Fitting an antibody to the loops of a bacterial cupin domain

How does an antibody hold a surface that is rich in charge and poor in large hydrophobic side chains? This site on a bacterial cupin domain consists mostly of loops, where acidic residues and arginines lie among prolines, glycines and alanines. Charged groups need partners to repay the water they lose on binding, while the small residues offer only modest nonpolar patches and stretches of backbone.

Target sequence: MTVVRHADRRRTETPNAVMTTLASPTLGGSGHALWQVRMDPGAAGPEHRMTGEQLWTVVDGAATVEIEGDGPSELGPGDTVVLPAGRLRRIVADERAGLSALVTGPGDARAELSDGTDRGTPGWIA

Starting antibody Fv: VH: QVQLVQSGAEVKKPGASVKVSCKAFGYTFTGKSIHWVRQAPGQGLEWVGWIDPETGETNYAQKFQGRVTMTRDTSISTAYMELSRLRSDDTAVYYCARKPDRGNALGIWGQGTMVTVSS VL: DIQMTQSPSSVSASVGDRVTIACRASESISIHLNWYQQRPGKAPQLLIYAADKLQSGVPSRFSGSGSGTDFTLTINSLQPEDFATYYCQQNLEYPLTFGGGTKLEIK

Predicted complex (target, then binder):
């Protein structure tokens, strides 16, 4: 049994979001990653795909999920979206409220941009 | 109404340090990170780093790691950038900036602080 | 780090002309590309964010386009006040990086 204490969480900031890792392969030795995402009002992540499935649960605010093969879906607090591996997607935070979400997926998942550029395993997942 | 006001021009000798201030007006200072960008005379723009005024967390461009220190004083809504062991090629205008309420670009800029390093 | 390359480094044009400025990223940055205008002696001013979105208060003669690695700033019907240097900048990841600039001169 491993407890990851609140004080030991890892924070990673990009220009588009703040991720707080709660557990991962390098934080608690888990094969699953679990992290919080905060996006400011109107922020948009890059269009990308992941080699693993992700679950996104909205905690506060709202988001639009744009995913290859489907029309855009709007998410509010308490909603959970299942993002299949391999499909291009983009998360867009609400223009007014922004987004706070809890996210999980495999700890070894890799990100790839729409042009095929391999970004490796994001630091907040590893 | 949102405004960033920087300290005045500085002249320094090589090996000295300089500390530039950036005072925020018209918004909640702790709500937005403060970025620092410099521009040598006749040259382009170069990102130095940012500070999160709420937590004091910083992120520096690798080029400045070990020579730059960013701090803030939330009681007076002011961010600071200190650059140590100055060289003549540190001569530049230093800007503070933050993102606007919408989008993630640098939409609000201070007026700039000229730092001249000469022997 | 993501390198940003602008071309041309300078351009001369007349009032009323259409001007285009190119910016290329060394790797894909999706839509995370911003454009700034800098008049002599002044701080940069944001024109375009997210590749094609006009900042509040920016005249509609400015437009941006592109995604991935290739981006363009277009000025339709050039005005005297558009005489400035223009910079692109990526904000997909840190460190933030700028293009080398394009100086627009009125001939």

Residues are numbered sequentially along each chain, rather than by an antibody convention. All structures and binding outcomes here are computational estimates, and none has been measured. Each trial mutates the best design so far and is compared with it.

Trial 1. Heavy-chain N104S + light-chain Y94L alters both CDR3 loops. Heavy-chain N104 hydrogen-bonds to target N16 and rests against A43, while light-chain Y94 lies across target E13, T14 and P15. Once these mutations are made, the antibody is predicted to grip far more loosely than the starting design. No reliable bound structure emerges. The smaller side chains may give up useful contacts, but their effects cannot be separated. Both mutations are dropped.

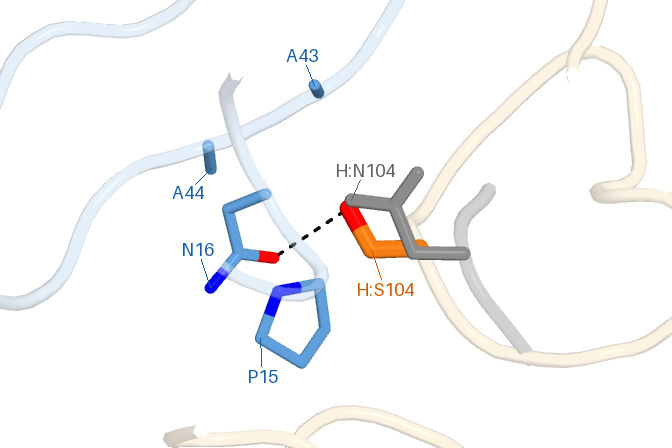
Heavy-chain N104S near target P15, N16, A43 and A44, with the old side chain in gray, the new one in orange and target residues in blue. Throughout, dashed lines are the polar contacts of just the one model drawn; the text follows the consensus of the predictions, so the two can differ.

Trial 2. Heavy-chain G103Q + light-chain S30H enlarges two small residues. The CDR-H3 glycine grazes target P41, and the CDR-L1 serine brushes target P46 and E47. Carrying this pair, the antibody is expected to bind far worse. Its placement on the target is too uncertain for contacts to explain why, though crowding or the loss of glycine's backbone freedom is plausible. The starting design stays.

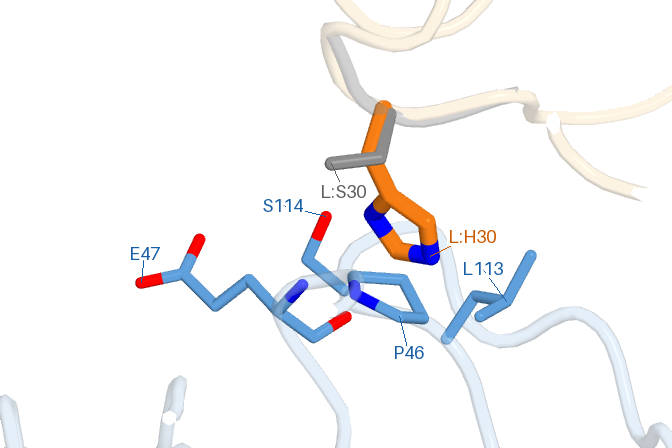
Light-chain S30H, laid onto the earlier design's pose, near target P46, E47, L113 and S114.

Trial 3. Heavy-chain G31D + light-chain S30D introduces two aspartates. Heavy-chain G31, in CDR-H1, has no lasting target contact, and light-chain S30 only skims target P46 and E47. The prediction is that this pair greatly improves binding. Light-chain D30 sits against target P46, hydrogen-bonds to the backbone of E47 and forms a salt bridge with R90, apparently outweighing the nearby negative charge of E47. Heavy-chain D31 still makes no steady contact, so the light-chain mutation is the likelier cause, although it is not tested alone. Both are carried forward.

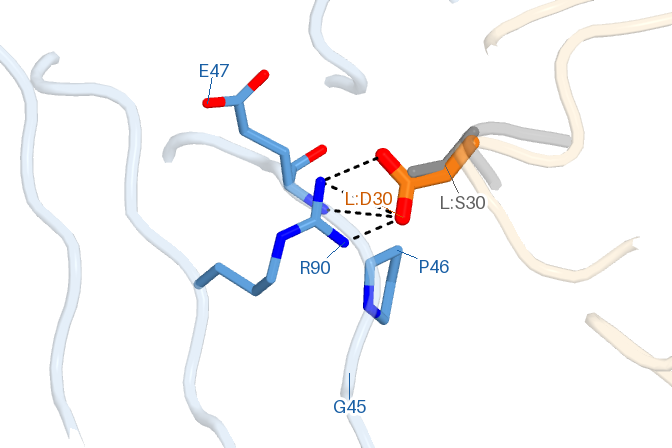
Light-chain S30D with target G45, P46, E47 and R90.

Trial 4. Light-chain L92F replaces a CDR-L3 leucine that rests on target P46. The computed verdict on the target: probable improvement. The phenylalanine keeps that contact and also reaches target R119, plausibly because a broad aromatic ring suits both proline and arginine. Some contacts seen at the start also return: heavy-chain R102 with target E95, light-chain E27 with target R119, and the hydrogen bond from light-chain H32 to target N16. The mutation is kept.

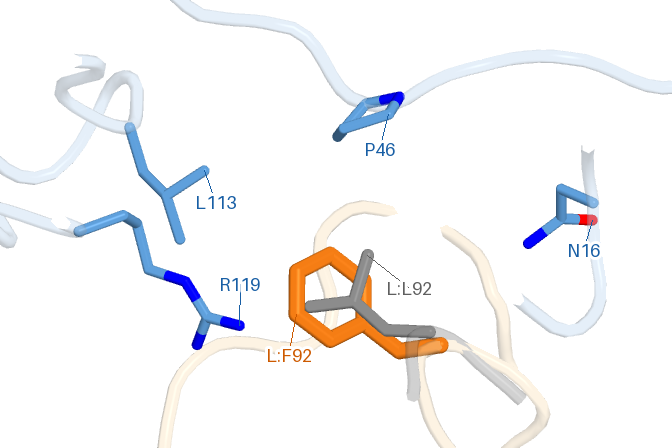
Light-chain L92F with target N16, P46, L113 and R119.

Trial 5. Light-chain H32D changes a CDR-L1 histidine that hydrogen-bonds to target N16 and the backbone of A44 while leaning on P46. If you make this mutation, predicted binding goes down. Aspartate retains the bond to target N16 but loses the other contacts, and a new contact between light-chain S28 and target T117 does not compensate. The shorter side chain probably cannot span what the ring does. Histidine stays.

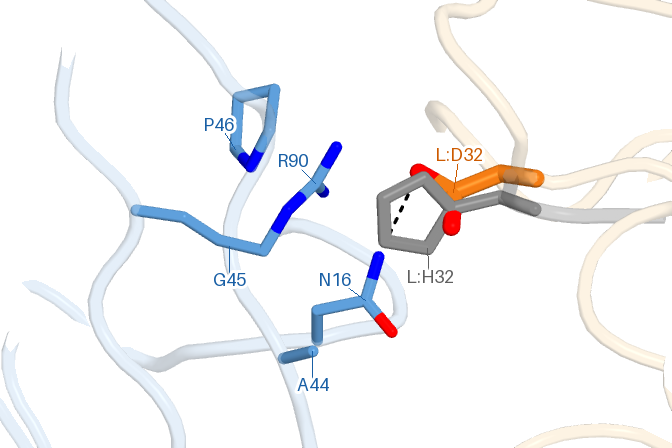
Light-chain H32D with target N16, A44, G45, P46 and R90.

Trial 6. Light-chain H32N puts a neutral amide in place of the same histidine, which touches target N16, A44 and P46. Once it is made, the modelled grip is far looser than that of the best design so far. Asparagine only grazes target N16 and P46. Since both charged and neutral replacements fall short, the ring's shape and reach seem to matter more than simply avoiding a negative charge. The mutation is discarded.

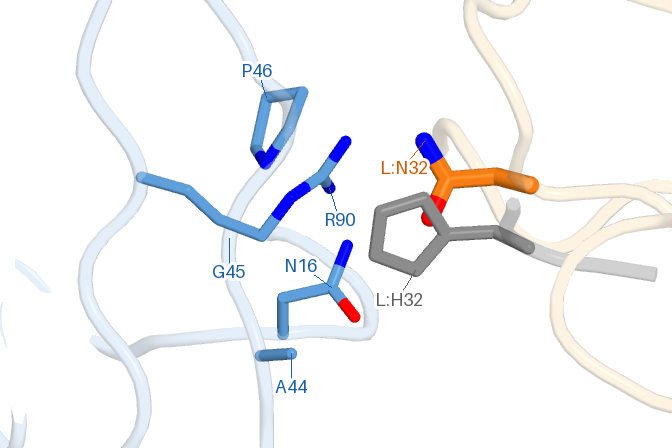
Light-chain H32N with target N16, A44, G45, P46 and R90.

Trial 7. Heavy-chain E57D + N104D shortens a CDR-H2 glutamate paired with target R11 and adds charge at the CDR-H3 position touching target N16 and A43. Carrying both, the antibody is predicted to bind like the best design so far. Heavy-chain D57 preserves the salt bridge, and heavy-chain D104 still lies against target N16 and A43, though without the hydrogen bond. These similar side chains appear to preserve enough of the fit. Neither is adopted from this trial.

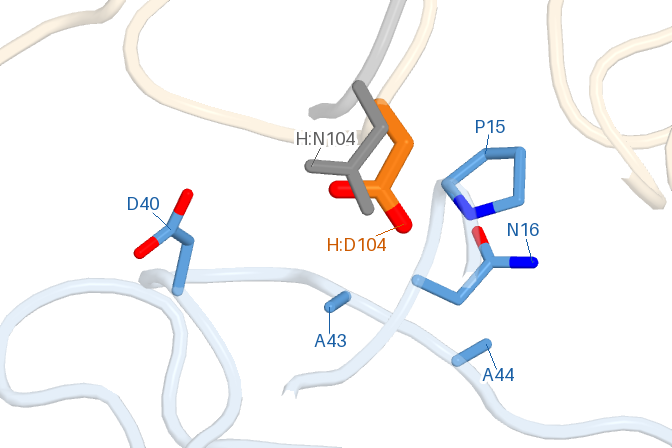
Heavy-chain N104D with target P15, N16, D40, A43 and A44.

Trial 8. Heavy-chain R102V + light-chain Q55H changes a CDR-H3 arginine lying against target E95 and a CDR-L2 glutamine with no consistent target contact. By the computed estimate, the pair probably makes no difference to binding. Valine still touches target E95, suggesting that this contact does not require a positive charge. Light-chain H55 finds no steady partner, and light-chain H32 loses its hydrogen bond to target N16. The pair is set aside.

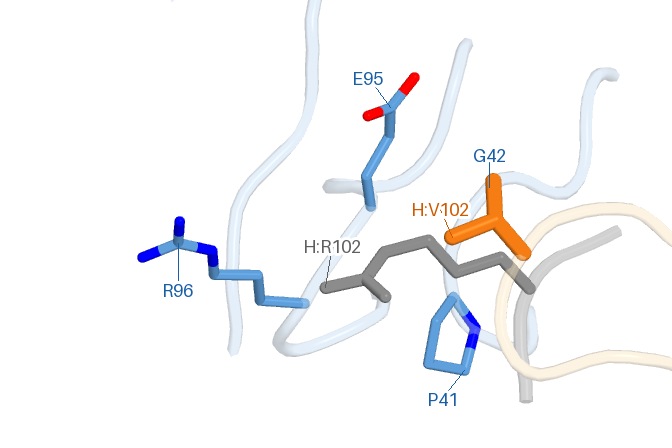
Heavy-chain R102V with target P41, G42, E95 and R96.

Trial 9. Light-chain Y94D puts an aspartate where the CDR-L3 tyrosine covers target E13, T14 and P15. The modelled result on the target: probable impairment, and a large one. Aspartate scarcely reaches target P15. New polar contacts from heavy-chain K32, S33 and D52 to target D40, E13 and R11, respectively, do not make up the loss. The likely cost is the ring's broad packing surface, perhaps worsened by placing an acid near target E13. Tyrosine stays.

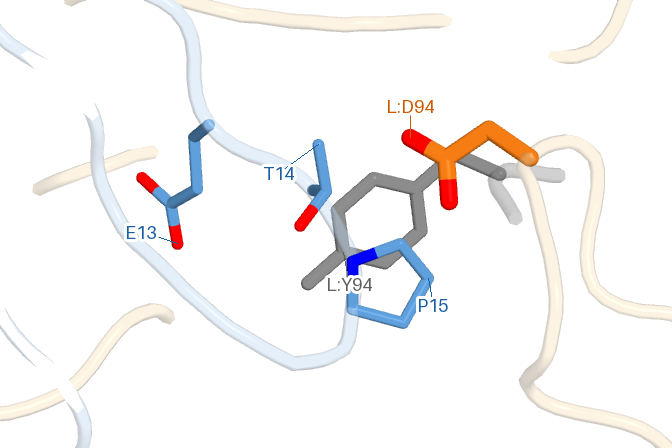
Light-chain Y94D with target E13, T14 and P15.

Trial 10. Heavy-chain W50K + light-chain E93D replaces a CDR-H2 tryptophan resting on target E13 and a CDR-L3 glutamate paired with target R119. If you make both mutations, predicted binding stays put. The lysine forms a salt bridge with target E13, the aspartate keeps the one with target R119, and heavy-chain E57 no longer sits close to the like charge of target E13. Better charge pairing may merely offset the lost aromatic packing. Neither mutation is kept.

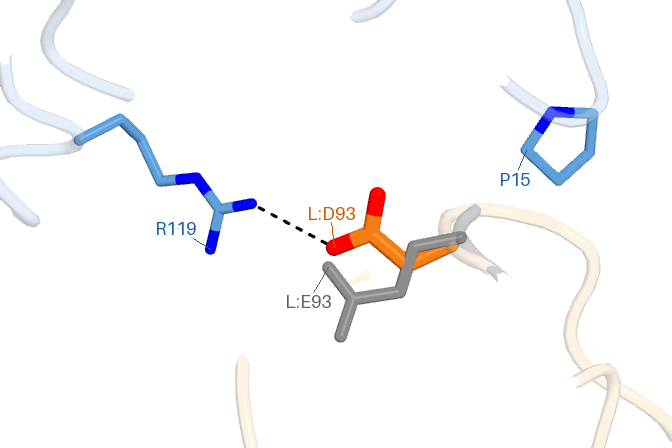
Light-chain E93D with target P15 and R119.

Trial 11. Heavy-chain R102V + light-chain F92L changes the arginine beside target E95 and restores leucine where phenylalanine meets target P46 and R119. Once both are made, the antibody is expected to grip about as tightly as the best design so far. Valine touches target E95, and leucine touches only target P46. Light-chain E27 loses its salt bridge to target R119, light-chain H32 loses its bond to target N16, and light-chain D30 comes close to the like charge of target E47. These contacts do not explain the even result, which suggests that phenylalanine's advantage depends on context. The pair is dropped.

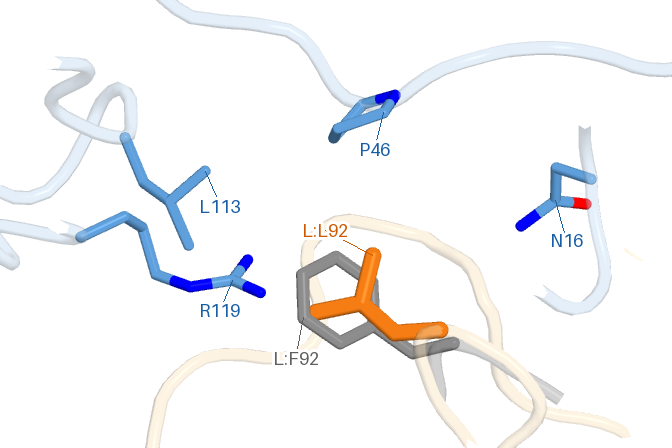
Light-chain F92L with target N16, P46, L113 and R119.

Trial 12. Heavy-chain D101N + light-chain D30Y replaces two aspartates. The first, in CDR-H3, just brushes target P41, while the second engages target P46, R90 and the backbone of E47. Carrying these mutations, the antibody is predicted to bind far worse, and no dependable bound arrangement is found. Tyrosine cannot reproduce the salt bridge and may be too bulky, though the heavy-chain mutation could also contribute. Both aspartates stay.

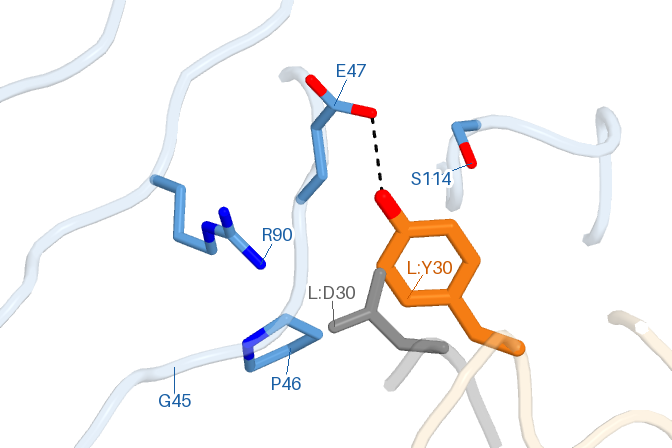
Light-chain D30Y with target G45, P46, E47, R90 and S114.

Trial 13. Light-chain S28D + D30S moves a negative charge along CDR-L1. The original serine lightly touches target L113 and D115, and the original aspartate contacts target P46, E47 and R90. As modelled, the swap probably impairs binding, by a wide margin. Light-chain S30 keeps the hydrogen bond to the target E47 backbone but loses P46 and R90. Light-chain D28 presses against target L113 and D115, setting one acid beside another. A lost attraction and a new repulsion may both contribute. The swap is discarded.

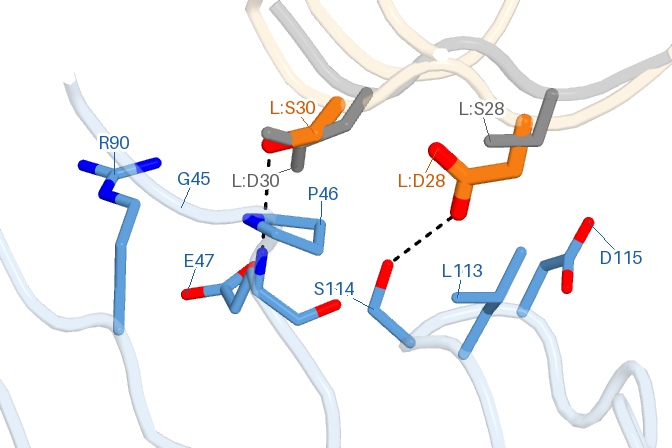
Light-chain S28D + D30S with target G45, P46, E47, R90, L113, S114 and D115.

Trial 14. Heavy-chain R102I + N104D changes the CDR-H3 arginine against target E95 and the asparagine that bonds to target N16 and rests on A43. The computed verdict on the target: probable improvement. Isoleucine maintains contact with target E95. Aspartate stays on target A43, but loses the hydrogen bond and lies near the like charge of target D40. These contacts do not account for the gain. A branched isoleucine might help shape the loop, but neither mutation is tested alone. Both are kept.

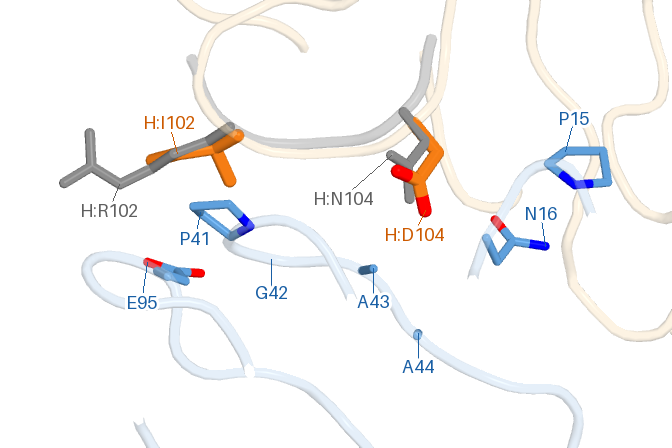
Heavy-chain R102I + N104D with target P15, N16, P41, G42, A43, A44 and E95.

The best design overall carries heavy-chain G31D + R102I + N104D and light-chain S30D + L92F. It is predicted to bind far better than the starting antibody, and its interface is modelled with confidence.

Final antibody Fv: VH: QVQLVQSGAEVKKPGASVKVSCKAFGYTFTDKSIHWVRQAPGQGLEWVGWIDPETGETNYAQKFQGRVTMTRDTSISTAYMELSRLRSDDTAVYYCARKPDIGDALGIWGQGTMVTVSS VL: DIQMTQSPSSVSASVGDRVTIACRASESIDIHLNWYQQRPGKAPQLLIYAADKLQSGVPSRFSGSGSGTDFTLTINSLQPEDFATYYCQQNFEYPLTFGGGTKLEIK

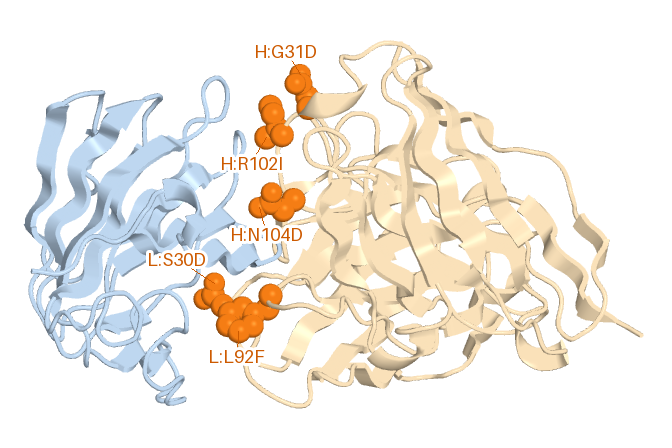
The whole final complex, with the target in pale blue, the antibody in pale orange and side chains that differ from the start as orange spheres.

The predictions favor light-chain rings laid against the target's prolines. Light-chain Y94 covers target E13 through P15, and light-chain H32 combines packing on target P46 with hydrogen bonds to N16 and the A44 backbone. Light-chain F92 extends the packing to target L113 and R119, although leucine is tolerated there alongside heavy-chain R102V.

They also favor well-placed charges, especially an aspartate at light-chain position 30 facing target R90. Acids at light-chain positions 27 and 93 meet target R119, heavy-chain E57 meets target R11, and heavy-chain K99 meets target D40. In the pairs tried, either acid serves at heavy-chain 57 and light-chain 93. In CDR-H3, the preferred combination is heavy-chain I102 with D104, flanking a glycine whose backbone hydrogen-bonds to that of target P41.

The predictions argue against small polar replacements for light-chain H32 or Y94, and against combinations that put a bulky ring at light-chain position 30 or shift its acid toward target D115. An added salt bridge does not by itself promise tighter predicted binding when aromatic packing is given up to get it.